The surface covered by this 90-residue minibinder lies on a pyrin domain-containing protein from Percomorphaceae. It is largely helical and mixes exposed hydrophobic side chains with acidic and basic ones, which the binder meets mainly through its second and third helices. All structures and binding effects described here come from computation, not experiment.

Target sequence: MTTFTEVLLQTLEDLGDDDFKKFKWYLWQKGALDGFPEIGKSRLENADRLDTVDQMVQTYGTNTVKVTRIVLVKINQNNLPNPSESDLHRALHHRGRDWRGQ

Starting binder: SAADAAAEAGLPPEERERRRRIRQELAIILLEGLEKIARSPDQVRELERAYEKFRRRFADDPEMVEILRRRKKEAMAEARRRLAEIEAAQ

Computed backbone of the complex, before any changes:
Amino acid sequence: MTTFTEVLLQTLEDLGDDDFKKFKWYLWQKGALDGFPEIGKSRLENADRLDTVDQMVQTYGTNTVKVTRIVLVKINQNNLPNPSESDLHRALHHRGRDWRGQ
Amino acid sequence: SAADAAAEAGLPPEERERRRRIRQELAIILLEGLEKIARSPDQVRELERAYEKFRRRFADDPEMVEILRRRKKEAMAEARRRLAEIEAAQ
């Protein structure tokens, strides 16, 4: 079974930072993923794009692309409240642990 | 990349085709999002840049190049029409 890690990482890199925050937000929402389990907020809150792909592959296995599709469609539908400016500011400016690309 | 190409060369033909389709699909979903939100001159320019980015990324995929070319024509026409309506209402 071949992983799609590079394809998914490229996809998340194509998202702007706001949409990436929304992407992670959907992953930890109970019931948002058409029956797929959520990933705990503590595992994703400070995760960069690579960490997020790793968590998805670990959680969803061969269904990882399917879940990615679900979340991207939901972001496009604009059904989320926007994250607060403080949360976005903190995510963008407190990147010491995450700026190394891990 | 060369590493990605080498790994794909070792895959069965059906898996190479499936990967190609997945890359195509995810790119289209991202473009649809930009099309939906484009309401300003800057956003319309961002949409056009995204189409050019994907055209270059998929340059060795003739099917996708054609898909992107056709979608870009229709998407840009619609985005510009919508922007003109918004500006006229202001």

Each variant is made from the incumbent, the best design so far, and its substitutions carry forward only if it takes that place. Residues belong to the binder unless assigned to the target.

The first variant pairs p.Ile22Lys with p.Glu32Gln in helix 2, where Ile22 rests on target Phe4 and Val65 and Glu32 grazes target Asn76. Its predicted affinity decreases sharply. No reliable pose emerges, plausibly because a charge suits this hydrophobic patch poorly, although the substitutions are not separated.

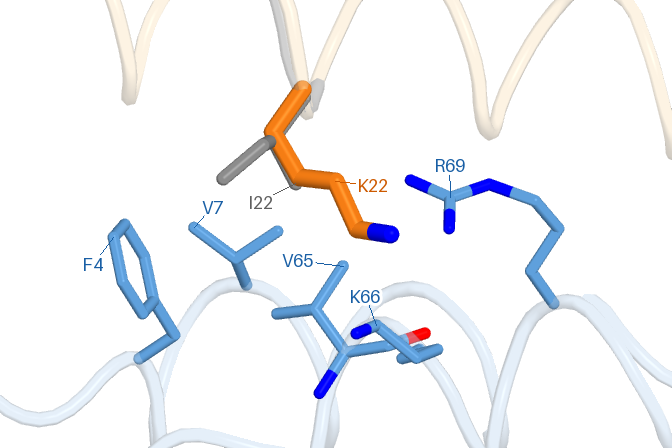
p.Ile22Lys on the earlier pose, with the old side chain gray, the new one orange, and target Phe4, Val65 and neighbours blue. These views use one predicted model apiece and draw its polar contacts as dashes; only those that persist from model to model count as bonds in the text.

In p.Ile37Arg with p.Phe54Lys, the old Ile37 in helix 2 has no steady partner, while Phe54 in helix 3 lies against target Asp14. Modelled engagement intensifies, and this variant becomes the incumbent. In a shifted pose, Arg37 forms a salt bridge with target Asp19, despite nearby target Lys22, and Lys54 forms one with target Asp14. Complementing these acids probably helps, though neither substitution earns sole credit.

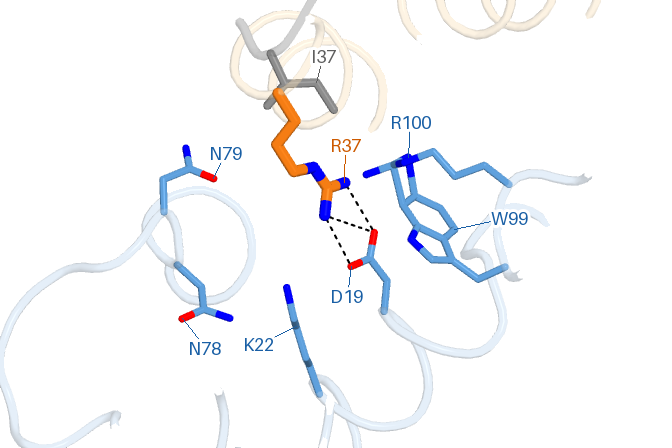
p.Ile37Arg with target Asp19, Lys22 and Asn79.

Next, p.Glu25Gln, p.Gly33Tyr and p.Arg37Met replace the salt-bridge partners of target Arg69 and Asp19, and a glycine that skims target Asn76. Scoring suggests far poorer binding. The binder cannot be placed confidently, perhaps owing to lost charge pairs or added bulk at position 33.

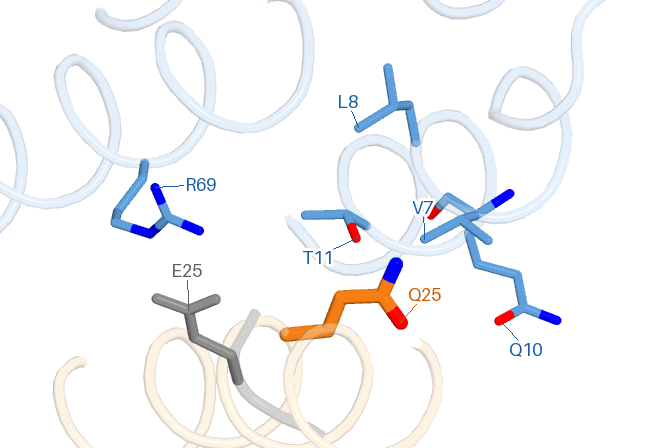
p.Glu25Gln on the earlier pose, with target Thr11 and Arg69.

The pair p.Leu30Phe and p.Glu46Gln alters a helix 2 leucine nestled against target Thr11, Leu15 and Leu72, and a helix 3 glutamate without stable contacts. Predicted affinity decreases. The pose shifts, and Phe30 meets target Asp14 instead, suggesting that the ring fits the leucine's site poorly.

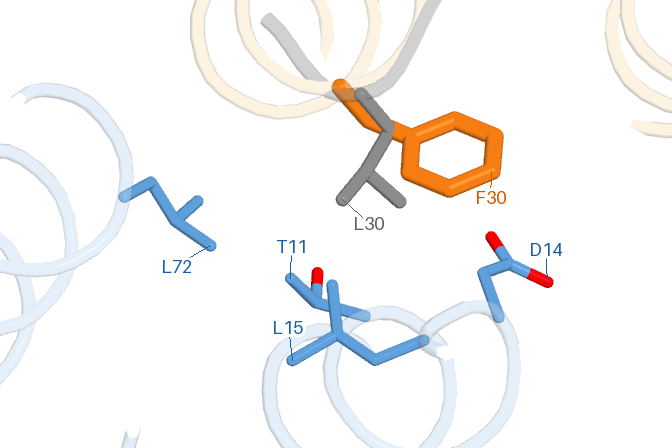
p.Leu30Phe with target Thr11, Asp14, Leu15 and Leu72.

Another variant combines p.Asp4Glu, p.Ile22Lys and p.Glu25Gln. Asp4 in helix 1 sits near target Glu6, Ile22 covers target Phe4 and Val65, and Glu25 pairs with target Arg69. Computed engagement wanes steeply. No dependable pose results, possibly because adjacent hydrophobic and ionic contacts are disturbed together.

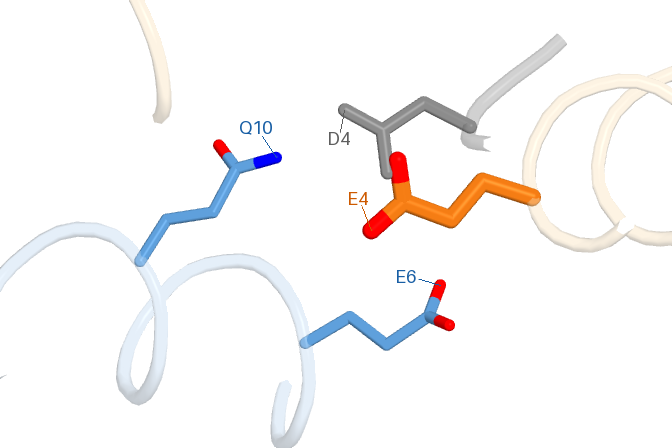
p.Asp4Glu on the earlier pose, with target Glu6 and Gln10.

Along helix 2, p.Leu26Phe, p.Leu30Met and p.Gly33Leu change two leucines that share target Thr11 and the glycine beside target Asn76. Scoring suggests much poorer binding. The binder adopts a different pose in which none of the new residues holds a contact, so the original interface may lack room for them.

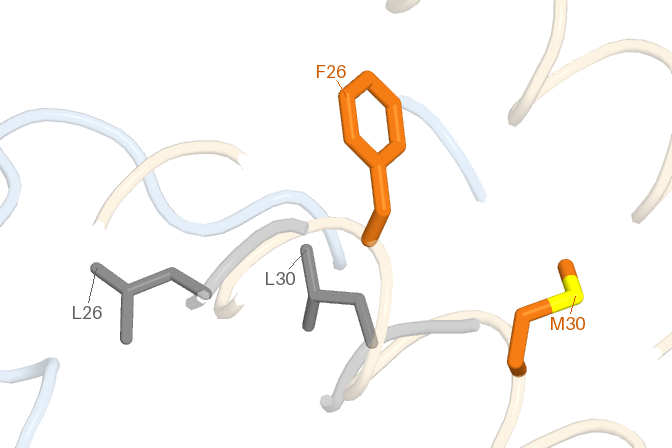
p.Leu30Met and p.Leu26Phe, with the old binder laid onto the new pose.

With p.Arg19Tyr and p.Glu46Gln, the affected contact is a hydrogen bond from Arg19, early in helix 2, to the backbone of target Thr3. Expected affinity decreases. Tyr19 leans on target Thr3 and Phe4, while Arg18 leaves that phenylalanine as the pose shifts. The new packing may not repay these losses.

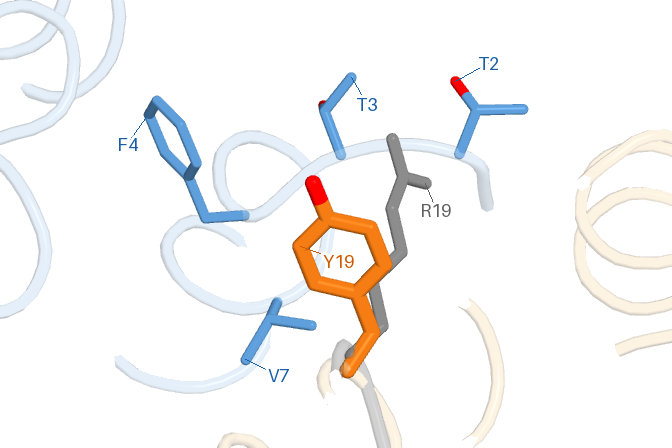
p.Arg19Tyr with target Thr2, Thr3, Phe4 and Val7.

The set p.Glu15Asp, p.Leu30Glu and p.Lys54Leu changes an unengaged helix 2 glutamate, the leucine on target Leu15, and the lysine paired with target Asp14. Modelled engagement wanes markedly. Asp15 reaches target Met1, Leu54 has no lasting contact, and Glu30 sits against target Asp14. Repulsion there probably compounds the loss of the salt bridge.

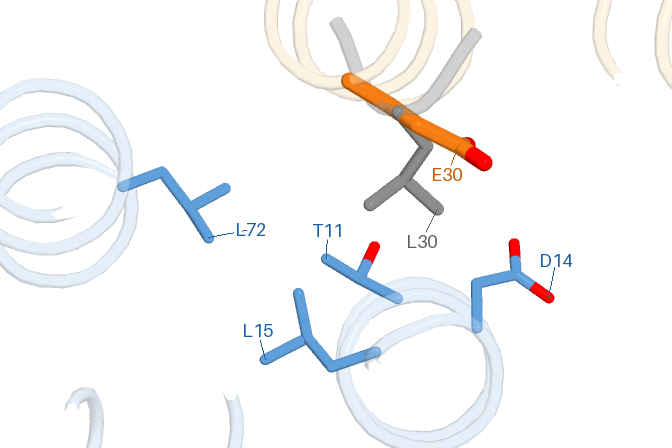
p.Leu30Glu with target Thr11, Asp14, Leu15 and Leu72.

In p.Glu25Asp with p.Gln43Glu, the partner of target Arg69 is shortened and a noncontacting helix 3 residue gains a charge. Scoring suggests essentially unchanged binding, and the incumbent stays. Asp25 keeps both the packing and the salt bridge in a shifted pose, implying that charge matters more than length here.

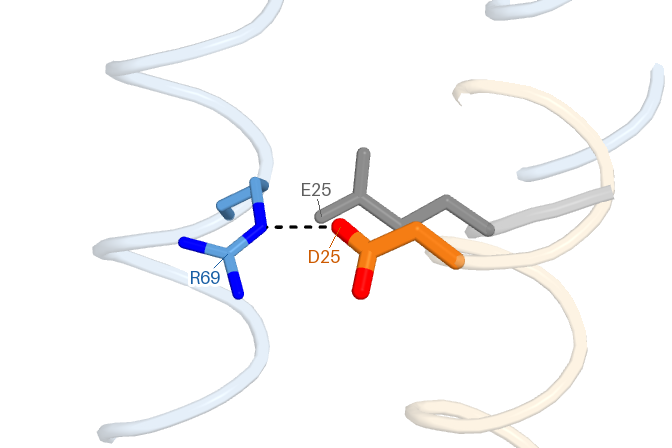
p.Glu25Asp with target Arg69.

The combination p.Arg19Gly, p.Glu32Asp and p.Glu46Arg removes the side chain bonded to target Thr3, trims one brushing target Asn76, and reverses an unpaired charge. Predicted affinity decreases greatly. Gly19 holds no contact and Arg18 loses target Phe4, while the shifted binder touches target Ala91, Trp99 and Arg100. These contacts apparently cannot replace the hold near the target's N-terminus.

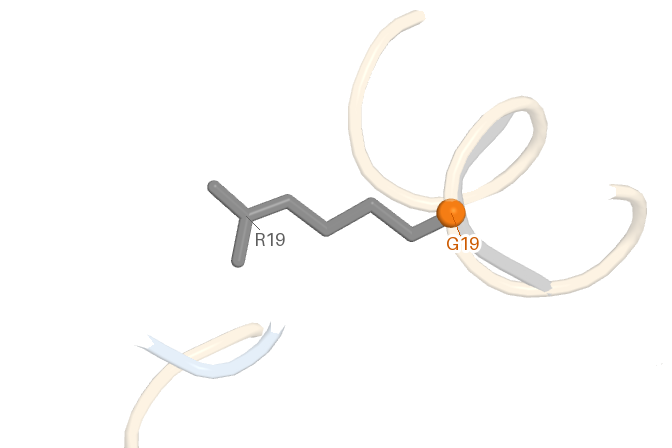
p.Arg19Gly, with the old binder laid onto the new pose.

Next come p.Glu25Asp, p.Arg37Asp and p.Asp42Tyr, at the partners of target Arg69 and Asp19 and at a free helix 3 position. Computed engagement wanes sharply. Asp25 retains its bridge and Tyr42 stays unengaged, but Asp37 only brushes target Trp99. Since p.Glu25Asp is tolerated in another variant, charge reversal near target Asp19 is the likeliest cause.

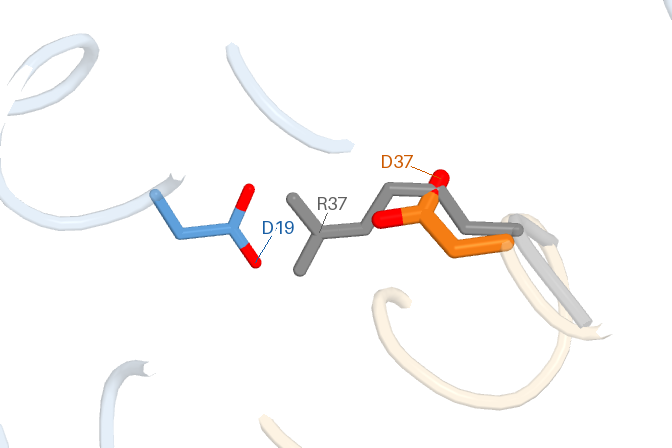
p.Arg37Asp with target Asp19, the old binder laid onto the new pose.

A further variant carries p.Ile29Asn, p.Gly33His and p.Lys54Phe. Ile29 presses on target Leu72 and hydrogen-bonds through its backbone to target Asn76, which Gly33 grazes, while Lys54 pairs with target Asp14. Scoring suggests far poorer binding. No credible pose is found; polarity at position 29 or crowding at 33 could be responsible.

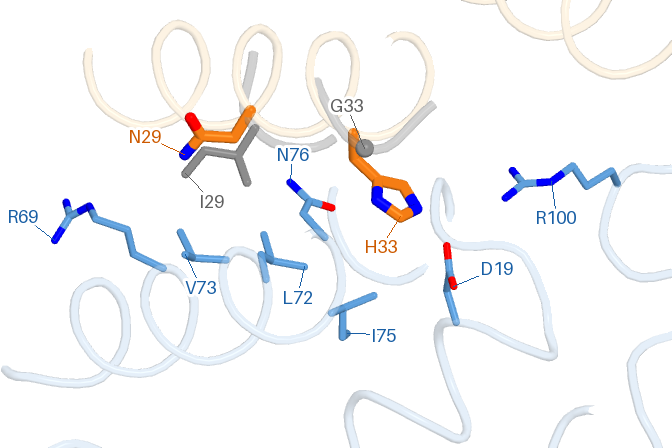
p.Ile29Asn and p.Gly33His on the earlier pose, with target Leu72 and Asn76.

The pair p.Ala7Glu and p.Ile22Lys replaces a noncontacting helix 1 alanine and the isoleucine on target Phe4 and Val65. Modelled affinity decreases steeply. Glu7 meets target Thr3, and Lys22 keeps target Val65, but both Lys22 and Arg18 lose target Phe4. Uncovering that ring probably outweighs the contacts gained elsewhere.

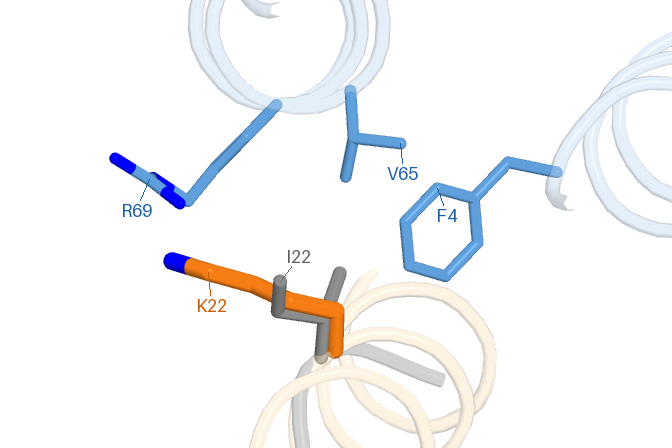
p.Ile22Lys with target Phe4, Val65 and Arg69, the old binder laid onto the new pose.

In p.Glu15Thr with p.Leu30Arg, the old Glu15 has no steady partner, and Leu30 touches target Thr11, Leu15 and Leu72. Predicted engagement intensifies, making this variant the incumbent. As the pose shifts, Arg30 stays against target Leu15, hydrogen-bonds to the backbone of target Asp14 and bridges to target Asp19. Thr15 only skims target Thr3, so arginine's nonpolar stem and charged tip offer the likelier explanation.

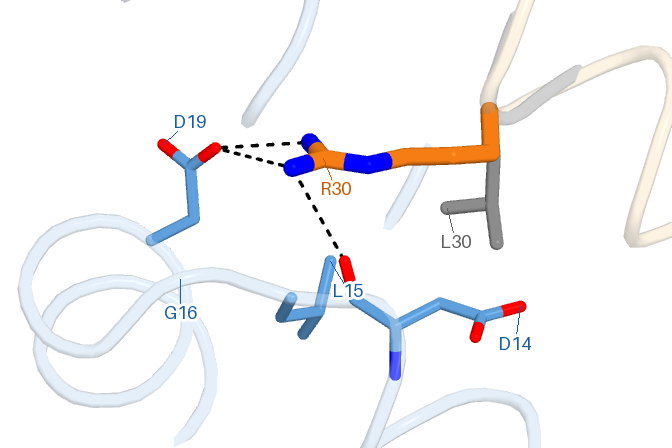
p.Leu30Arg with target Asp14, Leu15 and Asp19, the old binder laid onto the new pose.

The set p.Glu8Asp, p.Thr15Glu and p.Lys54Phe shortens an unengaged helix 1 residue and restores the starting residues beside target Thr3 and Asp14. Scoring suggests better binding, and all three carry forward. Asp8 remains free, Glu15 grazes target Thr3 and Phe4, and Phe54 lies against target Asp14 in place of the salt bridge. The pose shifts, but the contacts do not explain the gain.

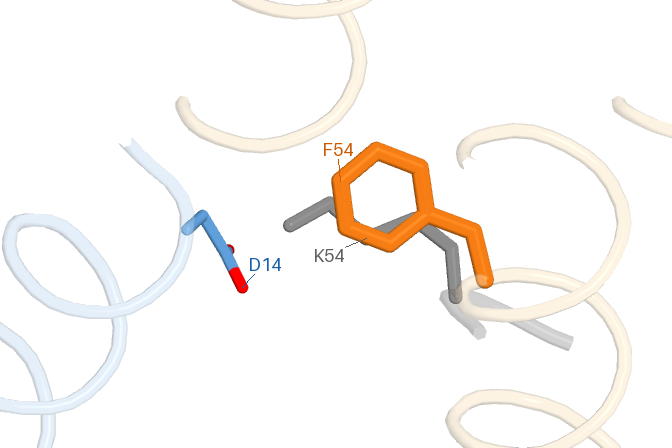
p.Lys54Phe with target Asp14.

Another variant combines p.Asp4Asn, p.Lys36Arg and p.Arg57Glu. In the incumbent, Asp4 hydrogen-bonds to target Gln10, Lys36 rests on target Leu80, and Arg57 in helix 3 touches target Gln10 and pairs with target Asp14. Predicted affinity decreases sharply. No reliable pose remains, and placing an acid opposite target Asp14 is a plausible cause, though not an isolated one.

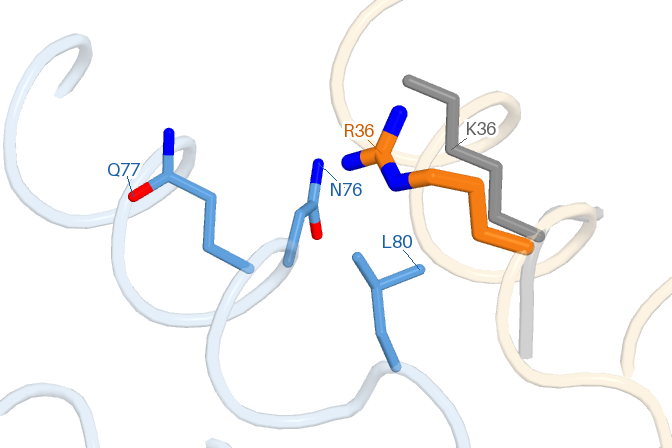
p.Lys36Arg on the earlier pose, with target Asn76, Gln77 and Leu80.

The best design overall differs from the start by p.Glu8Asp, p.Leu30Arg and p.Ile37Arg. It has a confidently modelled interface and is predicted to bind far better than the start.

Final binder: SAADAAADAGLPPEERERRRRIRQELAIIRLEGLEKRARSPDQVRELERAYEKFRRRFADDPEMVEILRRRKKEAMAEARRRLAEIEAAQ

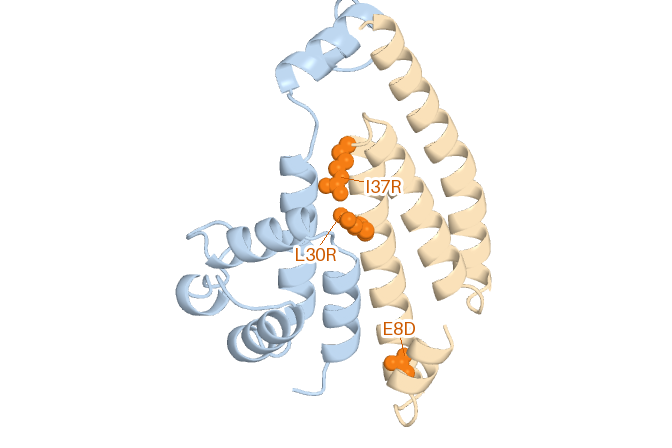
The final complex, with the target pale blue, the binder pale orange and side chains that differ from the start as orange spheres.

The predictions favor a binder whose second helix covers the target's hydrophobic residues and matches the charges beside them. Ile22 rests on target Phe4 and Val65, and Ile29 on target Leu72. Arg19 bonds to the backbone of target Thr3, and either acid at position 25 pairs with target Arg69. Arginines at 30 and 37 engage target Asp19, with Arg30 also covering target Leu15. From helix 3, Lys53 and Arg57 pair with target Asp14, while position 54 accommodates phenylalanine or lysine.

The predictions disfavor lysine at 22, acids at 30, 37 or 57, phenylalanine at 30, asparagine at 29, bulk in place of Gly33, and loss of Arg19 or of the charge at 25. Because every variant changes several residues, each single-position preference remains an inference.